# Fitting a nanobody to the N-terminal domain of RimO

A binder at this site must cover exposed aromatic and aliphatic side chains while accommodating the charged and polar groups beside them. Burying hydrocarbon is generally favorable, but a polar group stripped of water needs a new partner. The target is the MTTase N-terminal domain of RimO, the ribosomal protein uS12 methylthiotransferase of *Lawsonia intracellularis*, and the binder is a 123-residue nanobody. Every structure and outcome here is a computational prediction, with no laboratory measurement behind it.

Target sequence: LRCHAISLGCPKNRVDTERLLGSLGIPLTFIDYPNNADFVFINTCSFIHTAVQESVNTILQLVADVEELSEKPFIIVAGCFVGRYGEKILKKDIPEVDLWLDNKEIESWNEQILLALN

Starting nanobody: EVQLLESGGGEVQPGGSLRLSCAASGFTSDINLMSWYRQAPGKQREWVSTITPIGDTEYAESVKGRFTISRDNAKNTLYLQMSSLRAEDTAVYYCATLGIVTVRGRRRAMEYWGQGTLVTVKP

Predicted complex (target, then binder):
Amino acid sequence: LRCHAISLGCPKNRVDTERLLGSLGIPLTFIDYPNNADFVFINTCSFIHTAVQESVNTILQLVADVEELSEKPFIIVAGCFVGRYGEKILKKDIPEVDLWLDNKEIESWNEQILLALN
Amino acid sequence: EVQLLESGGGEVQPGGSLRLSCAASGFTSDINLMSWYRQAPGKQREWVSTITPIGDTEYAESVKGRFTISRDNAKNTLYLQMSSLRAEDTAVYYCATLGIVTVRGRRRAMEYWGQGTLVTVKP
Repeated sequence: LRCHAISLGCPKNRVDTERLLGSLGIPLTFIDYPNNADFVFINTCSFIHTAVQESVNTILQLVADVEELSEKPFIIVAGCFVGRYGEKILKKDIPEVDLWLDNKEIESWNEQILLALN
Repeated sequence: EVQLLESGGGEVQPGGSLRLSCAASGFTSDINLMSWYRQAPGKQREWVSTITPIGDTEYAESVKGRFTISRDNAKNTLYLQMSSLRAEDTAVYYCATLGIVTVRGRRRAMEYWGQGTLVTVKP
């Protein structure tokens, strides 16, 4: 599977993203653009105002970029932003995201991702 | 259109309390991060506190333990309860929100600001 990964915030968040995706137990090819990706993974960061604006605008820009594609990737958004806003609100306001992953459920992220991709 | 209107400012003695309110209108999305900022004369505007729609809060270190942010989602109103006020808390207090709007067919998160309410803590 081809994956486009975006990690927002600090270098630790990038390391956590790479560890998670590496642990899925499926062959992944990381690509630099959402074109031809099977899925996109956005790992969000922190509660502060500027980081939240960055997170929301990154998600909205990705959604807009892939809308033009003939084959849209599956869109996964994870991280502490998700838990702080609540999945119900996020699904209403950004329905184009296919899977929201709350940090409180990190132990089940692998299972949820593998289920959704099948 | 999104509009924010602050109220509740005034003069108070050191150690006193005030409660600020911010009435918000015109939102079409539920992703709205609501914050208080303040600006003392001759200084840069500084962040005070933030609250999410589900009630998670953060505070600047200078106000932690003395100020409490809250919101009433049914009334779309933001509050700041200020206690143990000090002279350095004197400022114009601004309500701010981060909300999603559509500009030329594209959604983006935008900041909206009120006009401010003055809080004066007498020396």

Numbering runs sequentially along each chain and follows no antibody scheme.

In the starting model, the binder's CDR1 loop sets I31 against target Y85, L90, D93 and I94. CDR2 covers target F47, R84 and Y85, with binder E58 forming a salt bridge to the arginine. CDR3 lies along the target helix bearing Q53, V56, N57 and L60. Each mutant is built on the best design so far and compared with it.

## L33Y, S35H, R107I and A109L

The first mutant combines L33Y and S35H in CDR1 with R107I and A109L in CDR3, and its predicted affinity is far lower. The starting design stays.

The mutant cannot be placed reliably on the target, so only the old contacts offer clues. Binder R107 lies against target L60, hydrogen-bonds to the D93 backbone and pairs with E96, and isoleucine can supply neither polar interaction. Binder A109 sits close enough for its backbone to bond with target Q53 and N57, which may leave little room for leucine. Both CDR1 substitutions add bulk near target H49. Any of these could contribute.

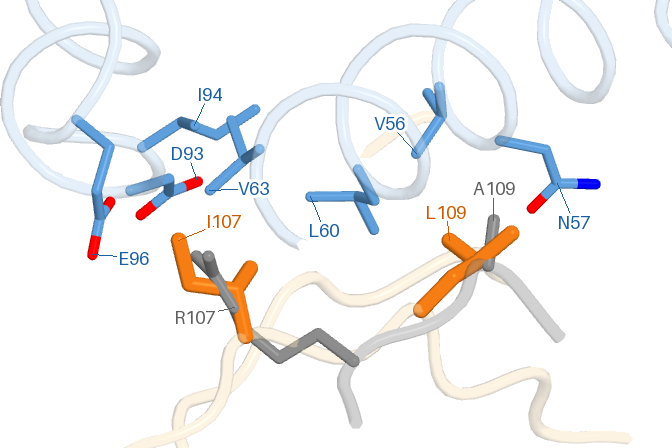
R107I and A109L, with old side chains in gray, new ones in orange and target residues, including N57, L60 and E96, in blue. Throughout, dashed lines are the polar contacts of just the one model drawn; some don't hold up in repeat predictions, and the text doesn't count them.

## T52S and I54L

With T52S and I54L in CDR2, predicted affinity is about the same, and neither is kept. Binder T52 rests on target F47 and hydrogen-bonds to the R84 backbone, whereas the smaller serine only grazes R84. Leucine at binder position 54 preserves contact with target R84 and Y85. Framework W47 of the binder gains contact with target H49, which may offset some losses.

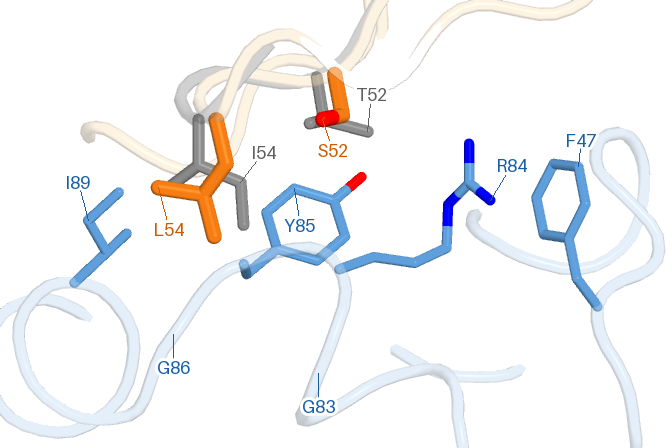
T52S and I54L beside target F47, R84 and Y85.

## I54L

I54L alone also scores level with the starting design and is set aside. Here the leucine touches target Y85 but leaves R84. Binder T52 loses its hydrogen bond, while binder W47 and T50 gain bonds to target H49. The interface appears able to trade these contacts at little cost.

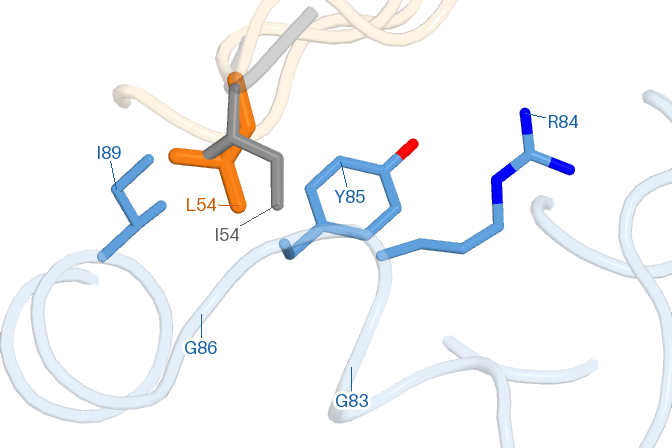
I54L with target R84, Y85 and I89.

## L98T

The CDR3 substitution L98T leaves predicted affinity essentially unchanged and is not adopted. Leucine spans target H49, V52 and Q53, but the shorter, more polar threonine reaches only Q53. The backbones of binder N32 and L33 gain hydrogen bonds to target Y85, possibly compensating for the reduced coverage.

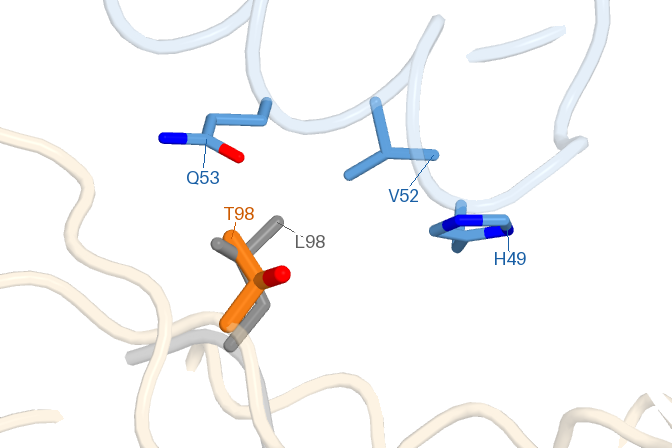
L98T facing target H49, V52 and Q53.

## P53M

P53M in CDR2 makes no appreciable difference to predicted affinity, so proline remains. Its ring lies against target Y85, whereas the longer methionine reaches I89. The binder's CDR1 backbone again gains hydrogen bonds to target Y85, while some contact with target H49 and R84 disappears.

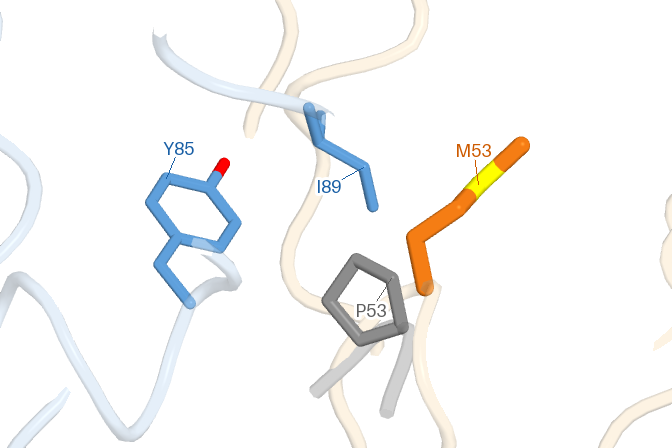
P53M near target Y85 and I89.

## D30H and D56A

When D30H in CDR1 is paired with D56A in CDR2, the modelled interface improves. This mutant becomes the best design so far.

Binder D30 has a salt bridge to target K92, but it also holds a negative charge near target D93. Histidine gives up the bridge, stays against K92 and adds a hydrogen bond to D93 while keeping the backbone bond. Replacing repulsion with a hydrogen bond plausibly outweighs the lost ion pair. Meanwhile, alanine at binder position 56 contacts target R84 where aspartate contacted F47. Neither substitution is tested alone, so the gain belongs to the pair.

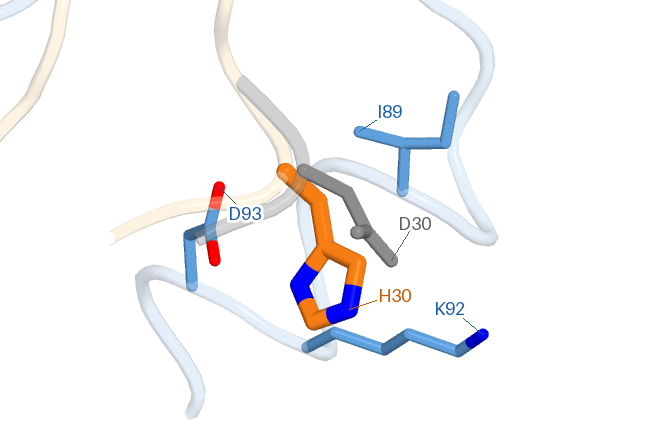
D30H alongside target I89, K92 and D93.

## G99Q, R108Y, M110E and E111D

Predicted affinity increases with the CDR3 substitutions G99Q, R108Y, M110E and E111D, and all four are carried forward.

Their own contacts do not explain why. Before and after, binder position 99 has no stable partner, 108 skims target N57 and L60, 110 skims Q53, and 111 lies against H49. Elsewhere, binder S35 gains a hydrogen bond to target H49, and binder E58 and I100 settle against target R84 and D93, respectively. An indirect effect on loop shape or charge is possible.

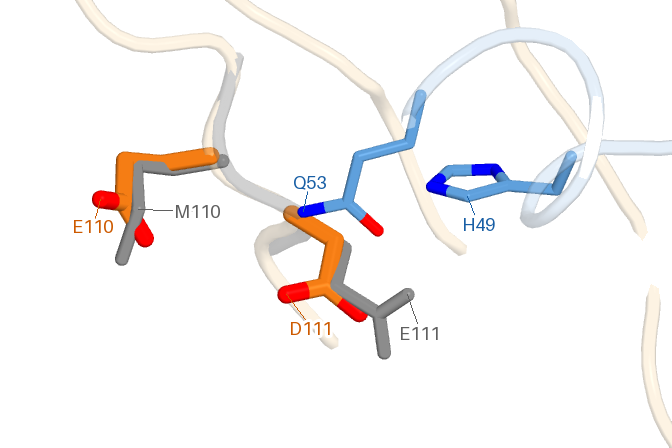
E111D and M110E with target H49 and Q53.

## T28I, A56D, E58N and V103I

The mutant carrying T28I, A56D, E58N and V103I scores below the best design so far and is discarded.

In CDR2, E58 lies against target F47 and R84 and pairs with the arginine's charge. Neutral asparagine offers only a hydrogen bond to the F47 backbone. The restored binder D56 forms its own salt bridge to target R84, which suggests that simply having an acid near this arginine is insufficient. Binder positions 28 in CDR1 and 103 in CDR3 make no lasting target contact in either form, though indirect effects cannot be excluded.

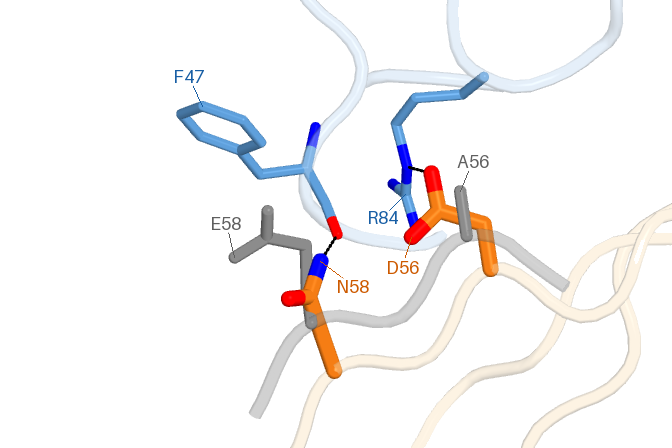
E58N and A56D next to target F47 and R84.

## T52I

For T52I in CDR2, predicted affinity holds roughly steady, and threonine is retained. Isoleucine maintains contact with target R84 and Y85 but has no hydroxyl for the bond to the R84 backbone. Together with the serine mutant, this suggests that the bond is dispensable when nearby contacts can adjust.

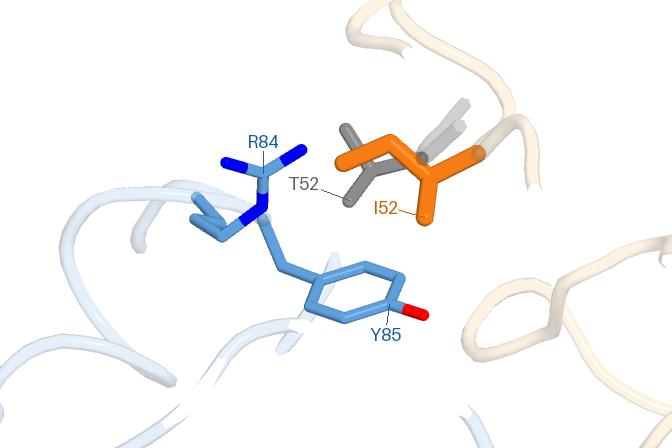
T52I beside target R84 and Y85.

## I31M

Predicted affinity is higher with I31M in CDR1, making this the best design so far.

Because the substitution stands alone, it earns the credit. Both side chains contact target Y85, L90, D93 and I94, and the backbone bond to D93 persists. Unbranched, flexible methionine may fit this largely hydrophobic patch more comfortably. Farther away, binder L33 and T52 gain contact with target F47, and binder D111 exchanges packing against target H49 for a hydrogen bond.

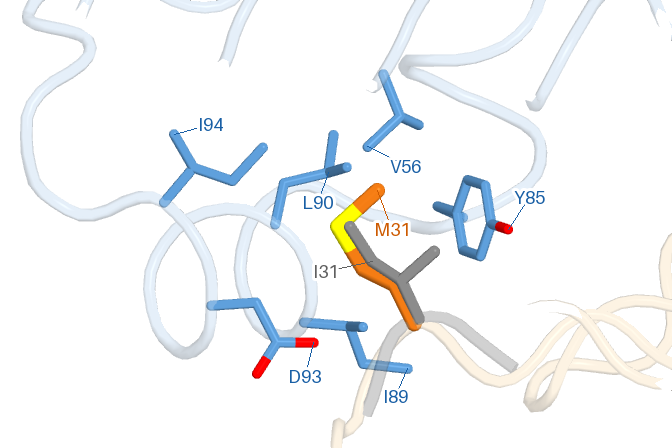
I31M among target Y85, L90, D93 and I94.

## S29K, T50M, T52W and I100Y

The modelled interface deteriorates when S29K, T50M, T52W and I100Y are introduced across the three loops, so none is kept.

The larger CDR2 residues reach more surface: M50 meets target F47, I48 and H49, and W52 extends to target S46, V52 and F81. Binder Y100 gains a hydrogen bond to target D93 but abandons V56, while binder position 29 merely brushes target K92 instead of D93. Binder H30 loses its packing against both and its backbone bond to D93. Added bulk may therefore win local contacts at the expense of CDR1's fit.

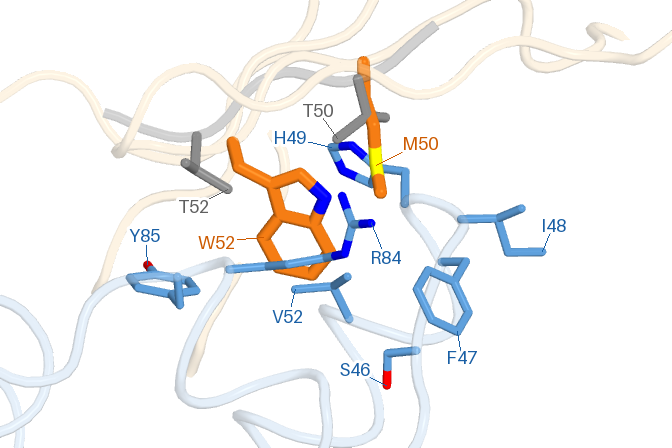
T52W and T50M with target F47, I48, H49, R84 and Y85.

## M31I, E58D, V103I and E110M

Combining M31I, E58D, V103I and E110M decreases predicted affinity, and the best design so far stands.

M31I undoes a favorable CDR1 substitution, although its partners stay the same. In CDR2, E58D keeps the charge and the contact with target F47 but loses the R84 salt bridge, probably because aspartate is one carbon shorter. In CDR3, position 103 still lacks a stable partner and 110 still only grazes target Q53. Positions 31 and 58 offer the likeliest explanations, but both mutants that replace E58 also carry V103I, so those effects cannot be separated.

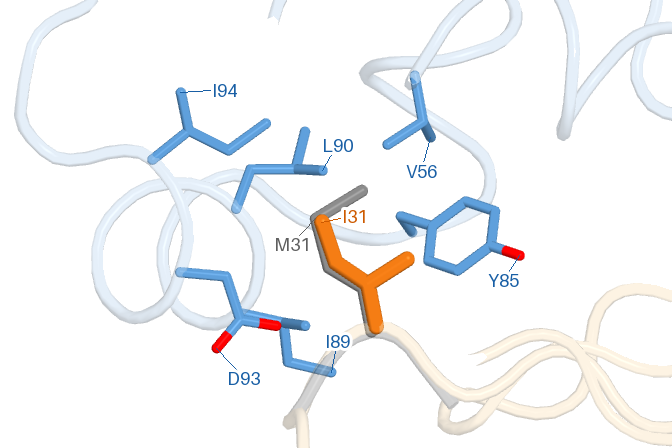
M31I amid target Y85, L90, D93 and I94.

## T57E, I100L, R107Y and A109K

With T57E in CDR2 and I100L, R107Y and A109K in CDR3, the mutant scores far below the best design so far and is dropped.

Binder Y107 touches more of the target than arginine does, but trades the salt bridge with E96 for a hydrogen bond. Binder K109 bonds to target N57 yet loses alanine's backbone bonds to Q53 and N57. Both K109 and L100 lose target V56, while binder position 57 keeps its backbone bond to target R84. The whole nanobody shifts, and its H30 loses contacts with target K92 and D93. Positions 107 and 109 also change in the first mutant, suggesting that one or both help seat CDR3.

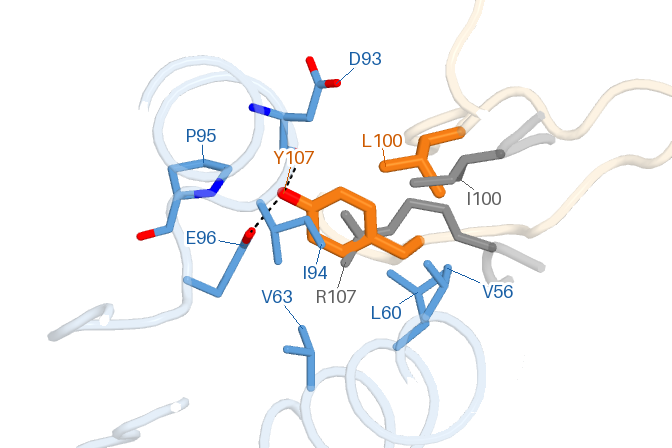
R107Y and I100L near target V56, L60, D93 and E96.

## D111N

D111N in CDR3 yields about the same predicted affinity and is not retained. Asparagine keeps the hydrogen bond to target H49 and adds one to Q53, while the binder loses some contact with target F47 and A64. A negative charge seems unnecessary at this position.

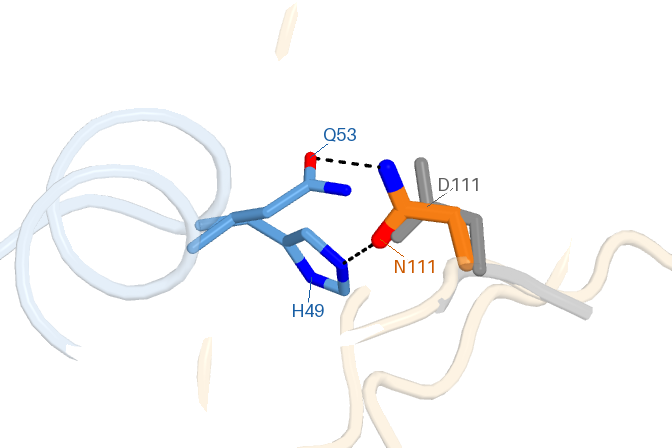
D111N facing target H49 and Q53.

## The final design

The overall best design carries D30H, I31M, D56A, G99Q, R108Y, M110E and E111D. Its predicted affinity is far higher than that of the starting nanobody, and its interface is modelled with confidence.

Final sequence: EVQLLESGGGEVQPGGSLRLSCAASGFTSHMNLMSWYRQAPGKQREWVSTITPIGATEYAESVKGRFTISRDNAKNTLYLQMSSLRAEDTAVYYCATLQIVTVRGRRYAEDYWGQGTLVTVKP

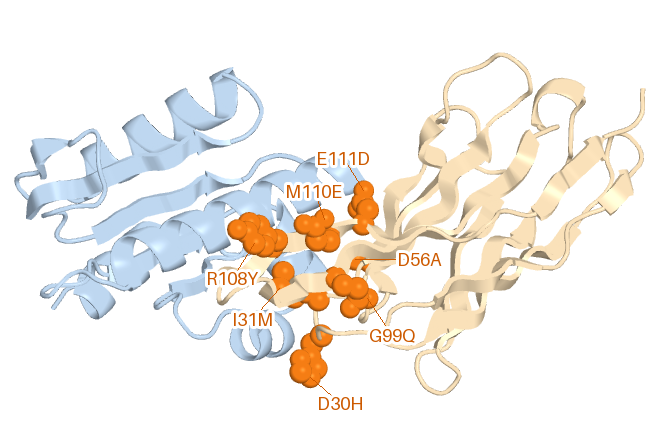
The final complex, with the target in pale blue, the binder in pale orange and side chains that differ from the start as orange spheres.

## What this target wants from a binder

The predictions favor a flexible hydrophobic side chain at binder position 31, against target Y85, L90 and I94. Methionine there is the only gain traced to a single substitution. They also favor histidine at binder position 30, a hydrogen-bond partner for target D93, together with alanine at 56.

Evidence from combined substitutions supports keeping a long acid at binder position 58 for target R84, arginine at 107 for target E96, and isoleucine at 100 over target V56 and L60. A small residue at binder position 109 appears to let the backbone reach target Q53 and N57. Binder positions 52, 53, 54, 98 and 111 tolerate the single substitutions tried.

The models argue against placing an acid beside target D93, giving up the salt bridges of binder E58 and R107, or enlarging several interface residues at once. A side chain that touches more of the target can still belong to a design with lower predicted affinity, especially when backbone hydrogen bonds in CDR1 or CDR3 are lost.